# Designing a nanobody against a Methylorubrum CPCC protein

A proline that follows two glycines in a loop is the landmark of this site on the cysteine-rich CPCC domain-containing protein from Methylorubrum.

The target sequence is: MDTDSSRADHSCPCCRCLTLDERGRFEIGPVCFWEDDGQDDRDADIVRGGPNRGLSLTEARRNYATCGAADPIDLPHVRPPTASER

The starting nanobody is: QVQLVESGGGLVQAGGSLRLSCAASGSIFGPVKYGWYRQAPGKQREVVATSMYNGLTFYADSVKGRFTISRDNDKNTVDLQMNNLKPEDTADYYCRAVLLDPDGDIYMYWGQGTQVTVSS

The predicted pose of the binder on its target:
């Protein structure tokens, strides 16, 4: 589960930006800071209690739309997507 | 430019304890988020514990009350105290560090892993 691909051609399930090299590898996208544990639409309402702590993907998506980060604690660290990431 | 080296793994009887340590070296600056992950043979890697840059900690449900993550920012170390070990805790354990560049880039580093085997 160790990838160093320079090609970010997978969408983050939270922000939908092309910031991931693979799905489900615990990559953190710089746009929203969601850590990709493999959740997607099918289990978006579940709080897994993993790397995203008490957040469901549904809540993270709402946070991103509202304030710009999956978890507001990460607002100081996120950045806008680049053109290629949209 | 950051190297992570885990130590402290080994063979232990069920009910026993181990302390894993991770030493980070190299160009470490800014807030660092540390985590311990584990991977049993044939299974997906999973998070065990996280130490956030703001001092908050988080634990997987399977280890709550048994494992404790701690860090020393002066020494750039992160430890995992594992108590009351069970055979299902058998895995390779990996340290991970996430560094934030002031320009907004994220740098993630993984250690090489240390093996923990819990015999019944």
């Amino acid at each position: 589960m160790d990838t160093d691909s320079s090609r970010a051609d997978h969408s983050c399930p939270c922000c939908r930006c092309l910031t991931l090299d693979e799905r489900g590898r615990f990559e953190i996208g710089p746009v929203c800071f969601w850590e990709d544990d493999g959740q997607d639409d099918r289990d978006a309402d579940i709080v897994r209690g993993g790397p995203n702590r008490g957040l469901s993907l549904t809540e993270a998506r709402r946070n991103y739309a509202t304030c710009g980060a999956a978890d507001p604690i990460d607002l100081p660290h996120v950045r806008p997507p680049t053109a290629s990431e949209r | 430019q950051v190297q992570l080296v885990e130590s402290g793994g080994g063979l232990v009887q069920a009910g026993g304890s181990l302390r894993l340590s991770c030493a980070a070296s190299g160009s470490i600056f800014g807030p660092v988020k540390y985590g311990w992950y584990r991977q049993a043979p044939g299974k997906q890697r999973e998070v065990v514990a996280t130490s956030m840059y703001n001092g908050l900690t988080f634990y997987a449900d399977s280890v709550k009350g048994r494992f404790t993550i701690s860090r020393d920012n002066d020494k750039n170390t992160v430890d995992l105290q594992m108590n009351n070990l069970k055979p299902e805790d058998t895995a390779d354990y990996y340290c991970r560090a996430v560094l934030l560049d002031p320009d907004g880039d994220i740098y993630m580093y993984w250690g090489q892993g240390t093996q923990v085997t819990v015999s019944s």

All structures and shifts in binding here come from computed assessments of predicted interfaces, not from measurements. Numbering runs sequentially along each chain, without an antibody scheme. Each trial modifies the best design so far, called the reference, and is compared with it.

## R to K at position 96

The starting nanobody cannot be placed reliably on the target, so what happens when R96 in CDR3 becomes lysine?

The variant ranks worse and is set aside. Its placement is also uncertain, leaving no contacts to explain the result.

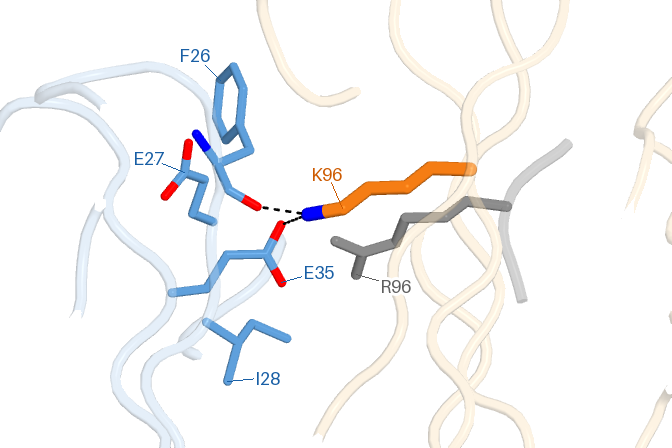
R to K at position 96, with the old side chain gray, the new one orange and target F26, E27, I28 and E35 blue. Throughout, dashed lines are the polar contacts of just the one model drawn; the text counts only contacts that most of the models share.

## V to F at position 32 and K to L at position 33

With their contacts still unknown, does it help to replace CDR1's V32 with phenylalanine and K33 with leucine?

The pair is predicted to be beneficial and becomes the reference. A credible pose emerges, with binder F32 against target F33 and H77, and binder L33 against target P51. Added hydrophobic surface probably helps, though neither change can be credited alone.

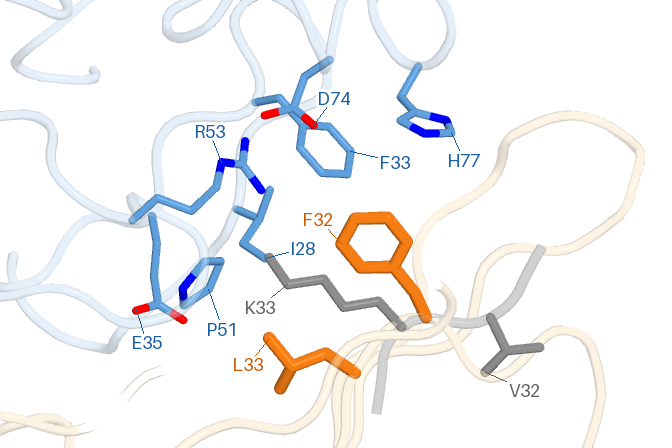
V to F at position 32 and K to L at position 33, near target F33, P51 and H77.

## T to L at position 50 and R to M at position 96

T50 in CDR2 rests on target G50. Binder R96 lies against target F26, hydrogen-bonds to its backbone and forms a salt bridge with E35. Can leucine and methionine, respectively, replace them?

Predicted affinity falls sharply, and the pose becomes unreliable. Methionine cannot form the salt bridge, but either change could be responsible.

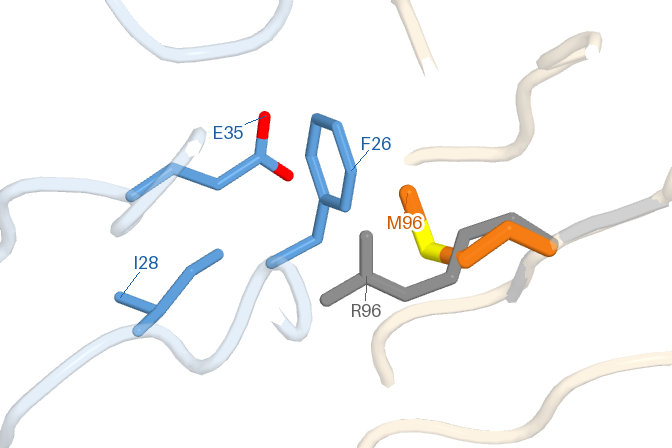
R to M at position 96, overlaid on the earlier pose beside target F26, I28 and E35.

## L to F at position 100

L100 in CDR3 touches target F33 and H77. Would phenylalanine suit these two rings?

It ranks worse, with no dependable placement. Aromatic rings can stack, but this one may be too bulky or rigid for the space.

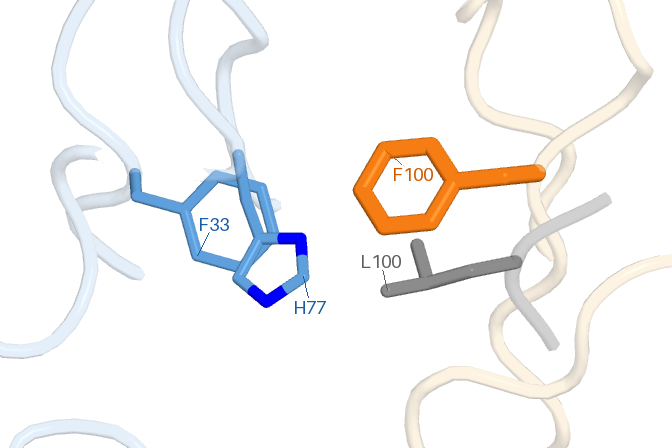
L to F at position 100, with target F33 and H77.

## L to M at position 33

Binder L33 sits against target P51. How does flexible methionine compare?

The predicted effect is negative, although methionine still meets P51. Branched leucine may fit the proline ring while giving up less freedom of movement.

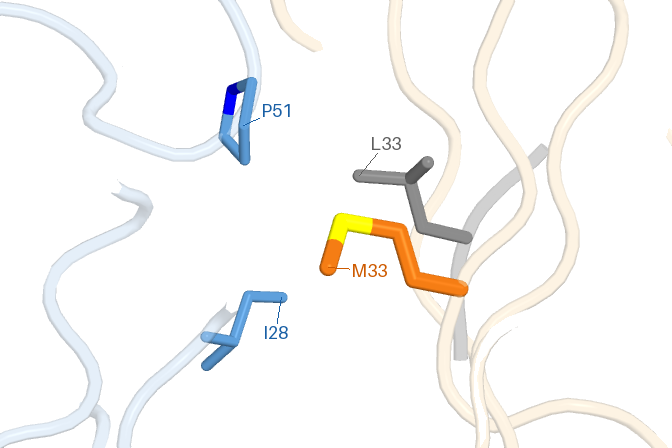
L to M at position 33, with target I28 and P51.

## L to S at position 100

What if small, polar serine takes binder L100's place against target F33 and H77?

The design ranks far worse and cannot be positioned confidently. Together with the phenylalanine result, this suggests a need for hydrophobic bulk of about leucine's size.

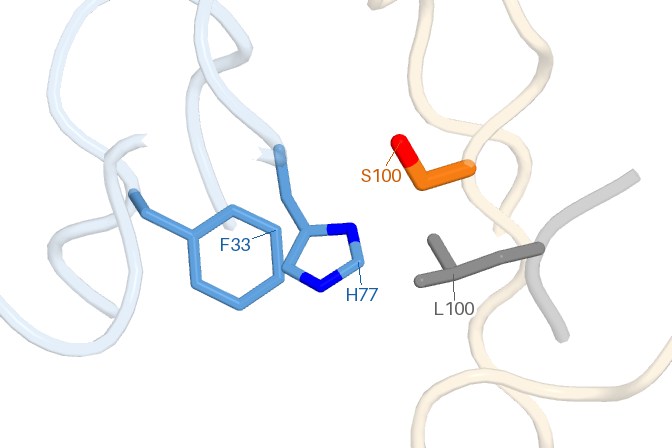
L to S at position 100, beside target F33 and H77.

## T to D at position 50

Can aspartate stand in for binder T50 against target G50?

The change is predicted to be strongly deleterious, and no trustworthy pose remains. Burying a charge against glycine, with no positive group to offset it, is probably costly.

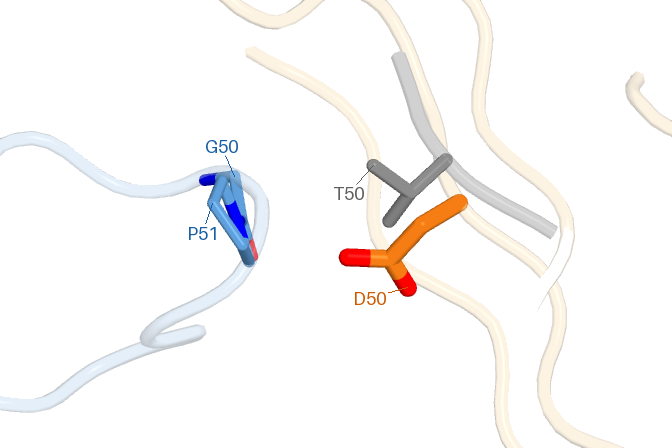
T to D at position 50, with target G50 and P51.

## L to Y at position 33

Aromatic rings often pair with proline, so how does tyrosine fare where binder L33 meets target P51?

Predicted affinity falls. Tyrosine touches target I28 and P51 and hydrogen-bonds to E35, but the binder's framework Y37 loses its packing against E35. The larger ring may crowd its neighbors.

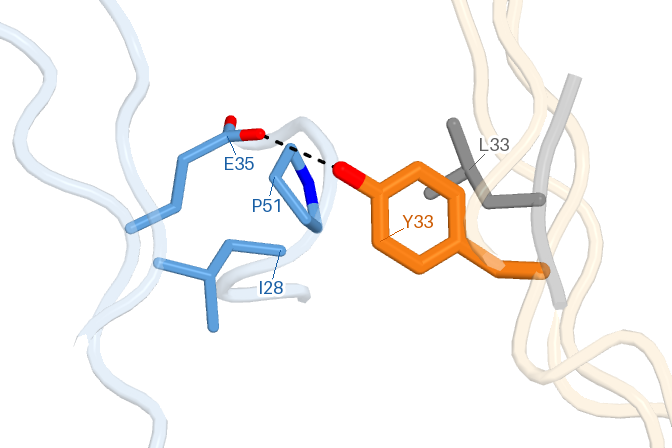
L to Y at position 33, with target I28, E35 and P51.

## F to Q at position 58

F58 in CDR2 lies along target G49, G50 and R53. What does glutamine do here?

The change is predicted to be neutral, so the reference keeps phenylalanine. Glutamine retains only the R53 contact, while binder Y53 gains a hydrogen bond to target H77, which may offset the loss.

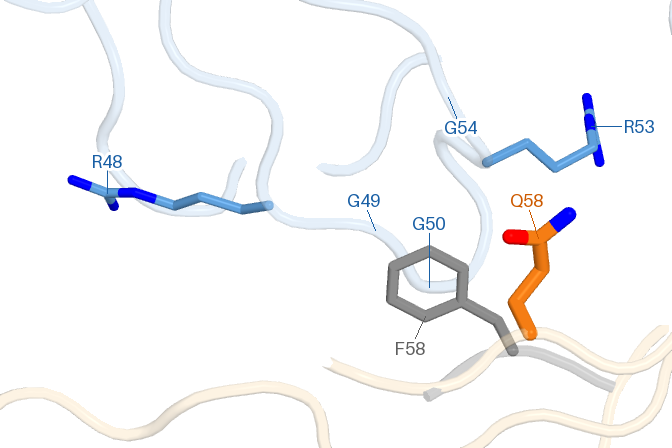
F to Q at position 58, near target G49, G50 and R53.

## V to S at position 98

V98 in CDR3 leans on target I28, a strand residue. Will serine serve?

The predicted effect is strongly negative, and the pose is no longer reliable. A small hydroxyl side chain is probably a poor partner for hydrophobic isoleucine.

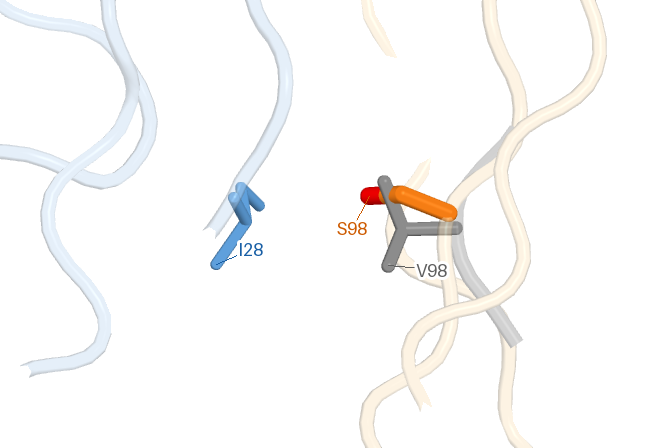
V to S at position 98, overlaid on the earlier pose beside target I28.

## M to Q at position 52

M52 in CDR2 only grazes target R53. What follows when it becomes glutamine?

Predicted affinity rises, and Q52 joins the reference. It hydrogen-bonds to R53, probably because its amide oxygen offers arginine a good acceptor at about methionine's reach.

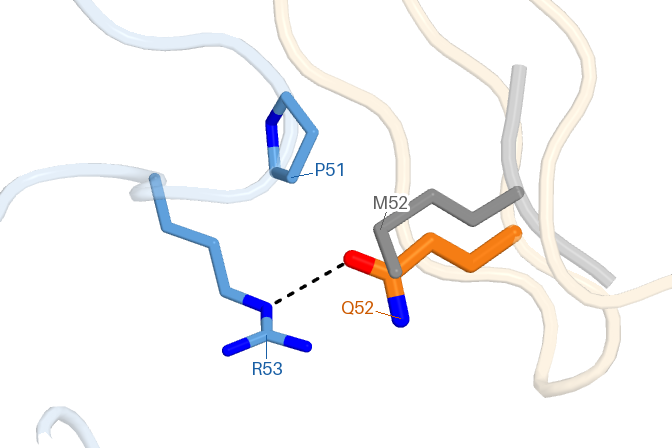
M to Q at position 52, with target P51 and R53.

## L to Y at position 56

L56 in CDR2 makes only glancing contact with target R53 and I73. Does tyrosine make a difference?

It ranks better and is carried forward. Y56 settles against R53, although binder F32 loses contact with target H77, and binder F58 with target G50. A favorable pairing of ring and positive charge plausibly outweighs those losses.

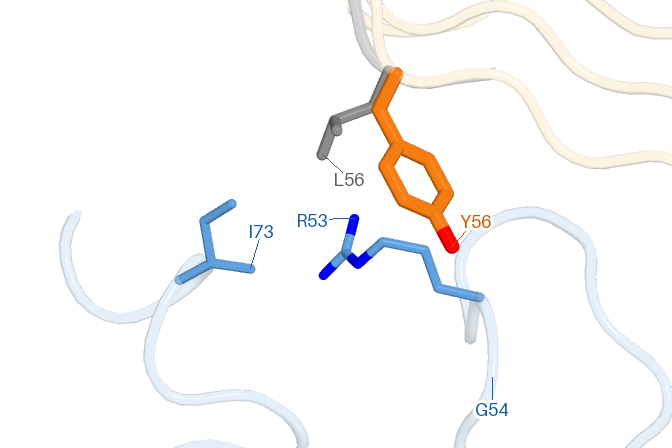
L to Y at position 56, with target R53, G54 and I73.

## F to N at position 58

Binder F58 now rests on target R48 and G49. How does asparagine perform there?

It ranks far worse. Yet it touches target G49, G50 and R53 and hydrogen-bonds to the G50 backbone, while binder F32 regains target H77 and binder Y56 reaches target I73. These contacts do not explain the drop, especially as glutamine is tolerated in an earlier reference.

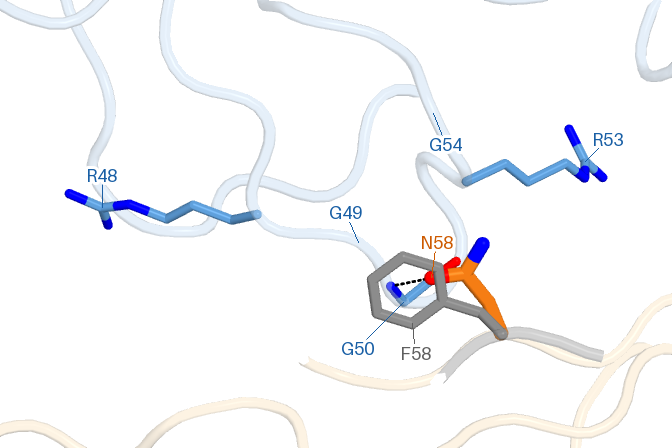
F to N at position 58, near target R48, G49, G50 and R53.

## Y to I at position 56

Can isoleucine take over from binder Y56 against target R53?

The change is predicted to be deleterious, even though binder F58 and R96 gain packing against target G50 and F26, respectively. Like leucine, isoleucine merely brushes target R53 and I73, suggesting that tyrosine's reach or flat face matters.

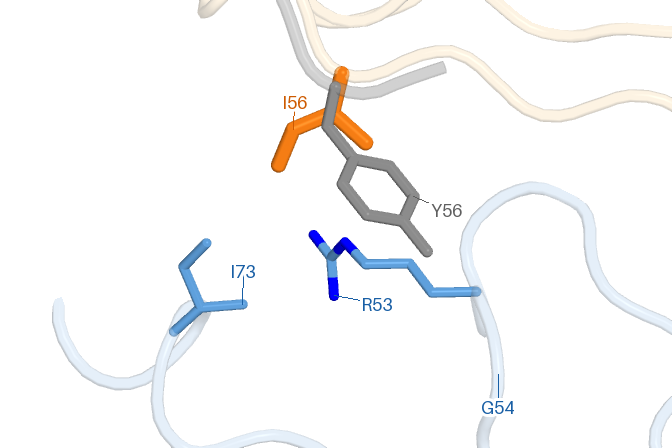
Y to I at position 56, with target R53, G54 and I73.

## Q to R at position 52 and V to I at position 98

Binder Q52 both presses against and hydrogen-bonds to target R53, while binder V98 touches target I28. What happens with arginine and isoleucine in their respective places?

Predicted affinity falls steeply, and placement becomes uncertain. Charge repulsion or crowding could be involved, but this trial cannot separate the changes.

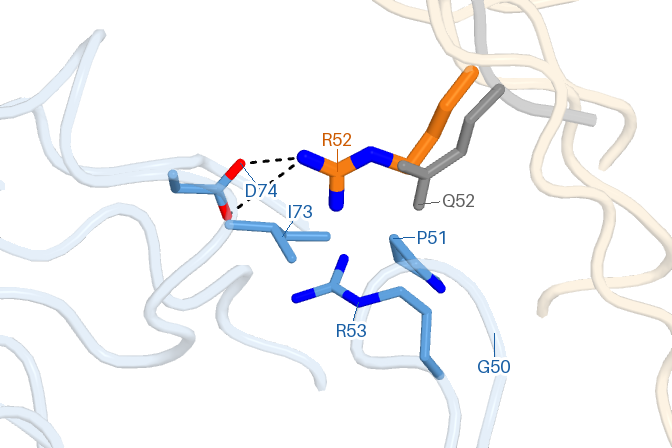
Q to R at position 52, near target P51, R53 and D74.

## Q to R at position 52

What if arginine replaces binder Q52 at target R53 while V98 stays?

This too ranks far worse and lacks a reliable pose. Arginine alone is enough, probably because it puts a positive charge where R53 had an acceptor. The effect of isoleucine at 98 remains unknown.

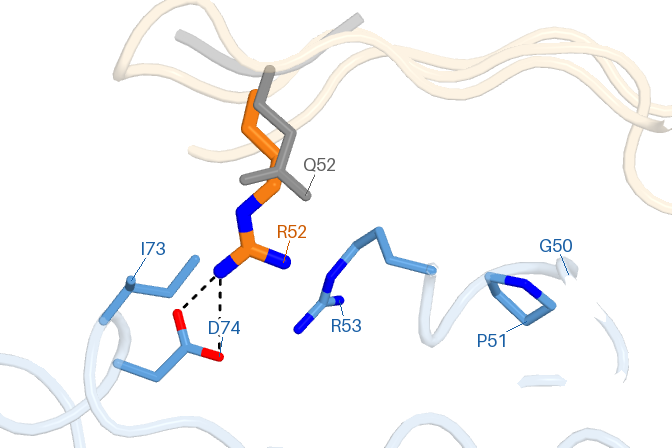
Q to R at position 52, with target G50, P51, R53, I73 and D74.

## I to V at position 106

I106 in CDR3 contacts target I28 and F33. Does trimming it by one carbon, to valine, matter?

The predicted effect is large and negative. Valine keeps both partners and adds target P30, and binder F58 regains target G50. Looser packing is possible, but the contacts do not account for the loss.

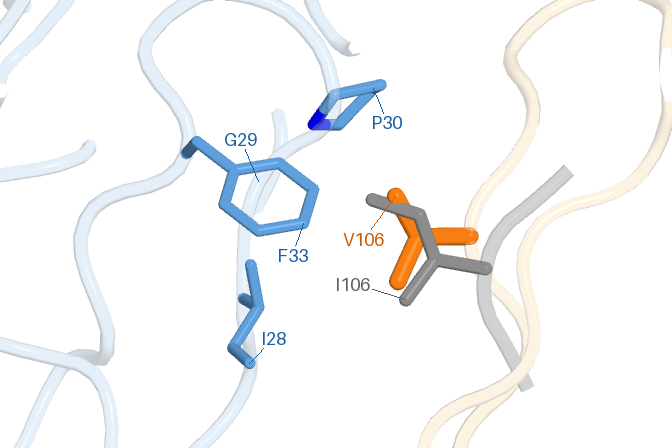
I to V at position 106, near target I28, P30 and F33.

## T to Y at position 50

How does tyrosine, with its hydroxyl on a larger frame, fare in place of binder T50 against target G50?

It is predicted to be strongly deleterious. Tyrosine hydrogen-bonds to the G50 backbone and covers G50 and P51, but binder L33 loses its hold on P51. The ring may displace a more useful contact.

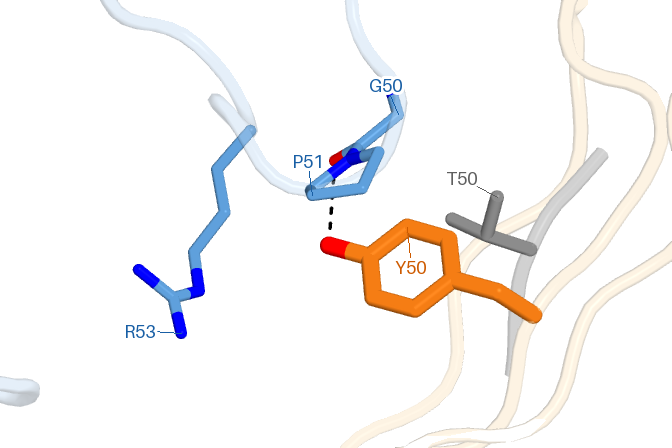
T to Y at position 50, with target G50, P51 and R53.

## What this target wants from a binder

The best design comes from trial 12 and carries F32, L33, Q52 and Y56. It ranks far better than the start, with moderate confidence in its predicted interface.

Its sequence is: QVQLVESGGGLVQAGGSLRLSCAASGSIFGPFLYGWYRQAPGKQREVVATSQYNGYTFYADSVKGRFTISRDNDKNTVDLQMNNLKPEDTADYYCRAVLLDPDGDIYMYWGQGTQVTVSS

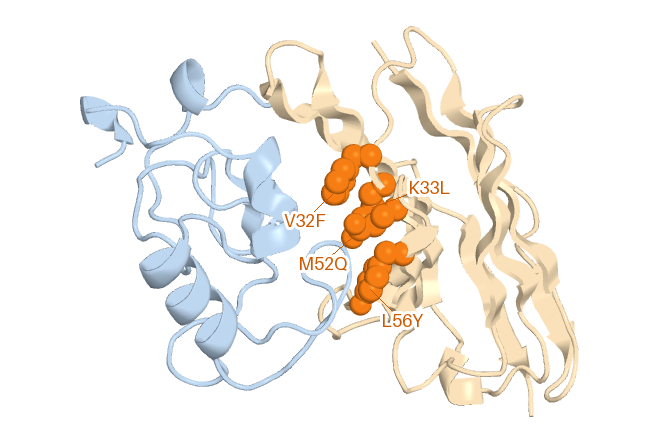
The final complex, with the target pale blue, the binder pale orange and side chains that differ from the start as orange spheres.

The predictions favor closely fitted hydrophobic side chains over target I28, F33 and H77, supplied by binder F32, V98, L100 and I106. Nearby, binder R96 and Y37 engage target F26 and E35, though the value of the salt bridge is never isolated. Binder R45 and W110 on target F26, M108 on E27 and I28, and V47 on G49 and G50 add untested contacts.

Along the target's loop, the predictions favor leucine at binder position 33 against P51 and compact, uncharged threonine at 50 against G50. For target R53, they favor a hydrogen-bond acceptor at 52 and an aromatic ring at 56. Phenylalanine suits 58, where glutamine is also tolerated in an earlier reference.

They disfavor serine at 98 or 100, phenylalanine at 100, valine at 106, methionine or tyrosine at 33, negative charge or bulk at 50, arginine at 52 and asparagine at 58. Extra contacts alone are a poor guide, since several variants gain them while predicted affinity falls.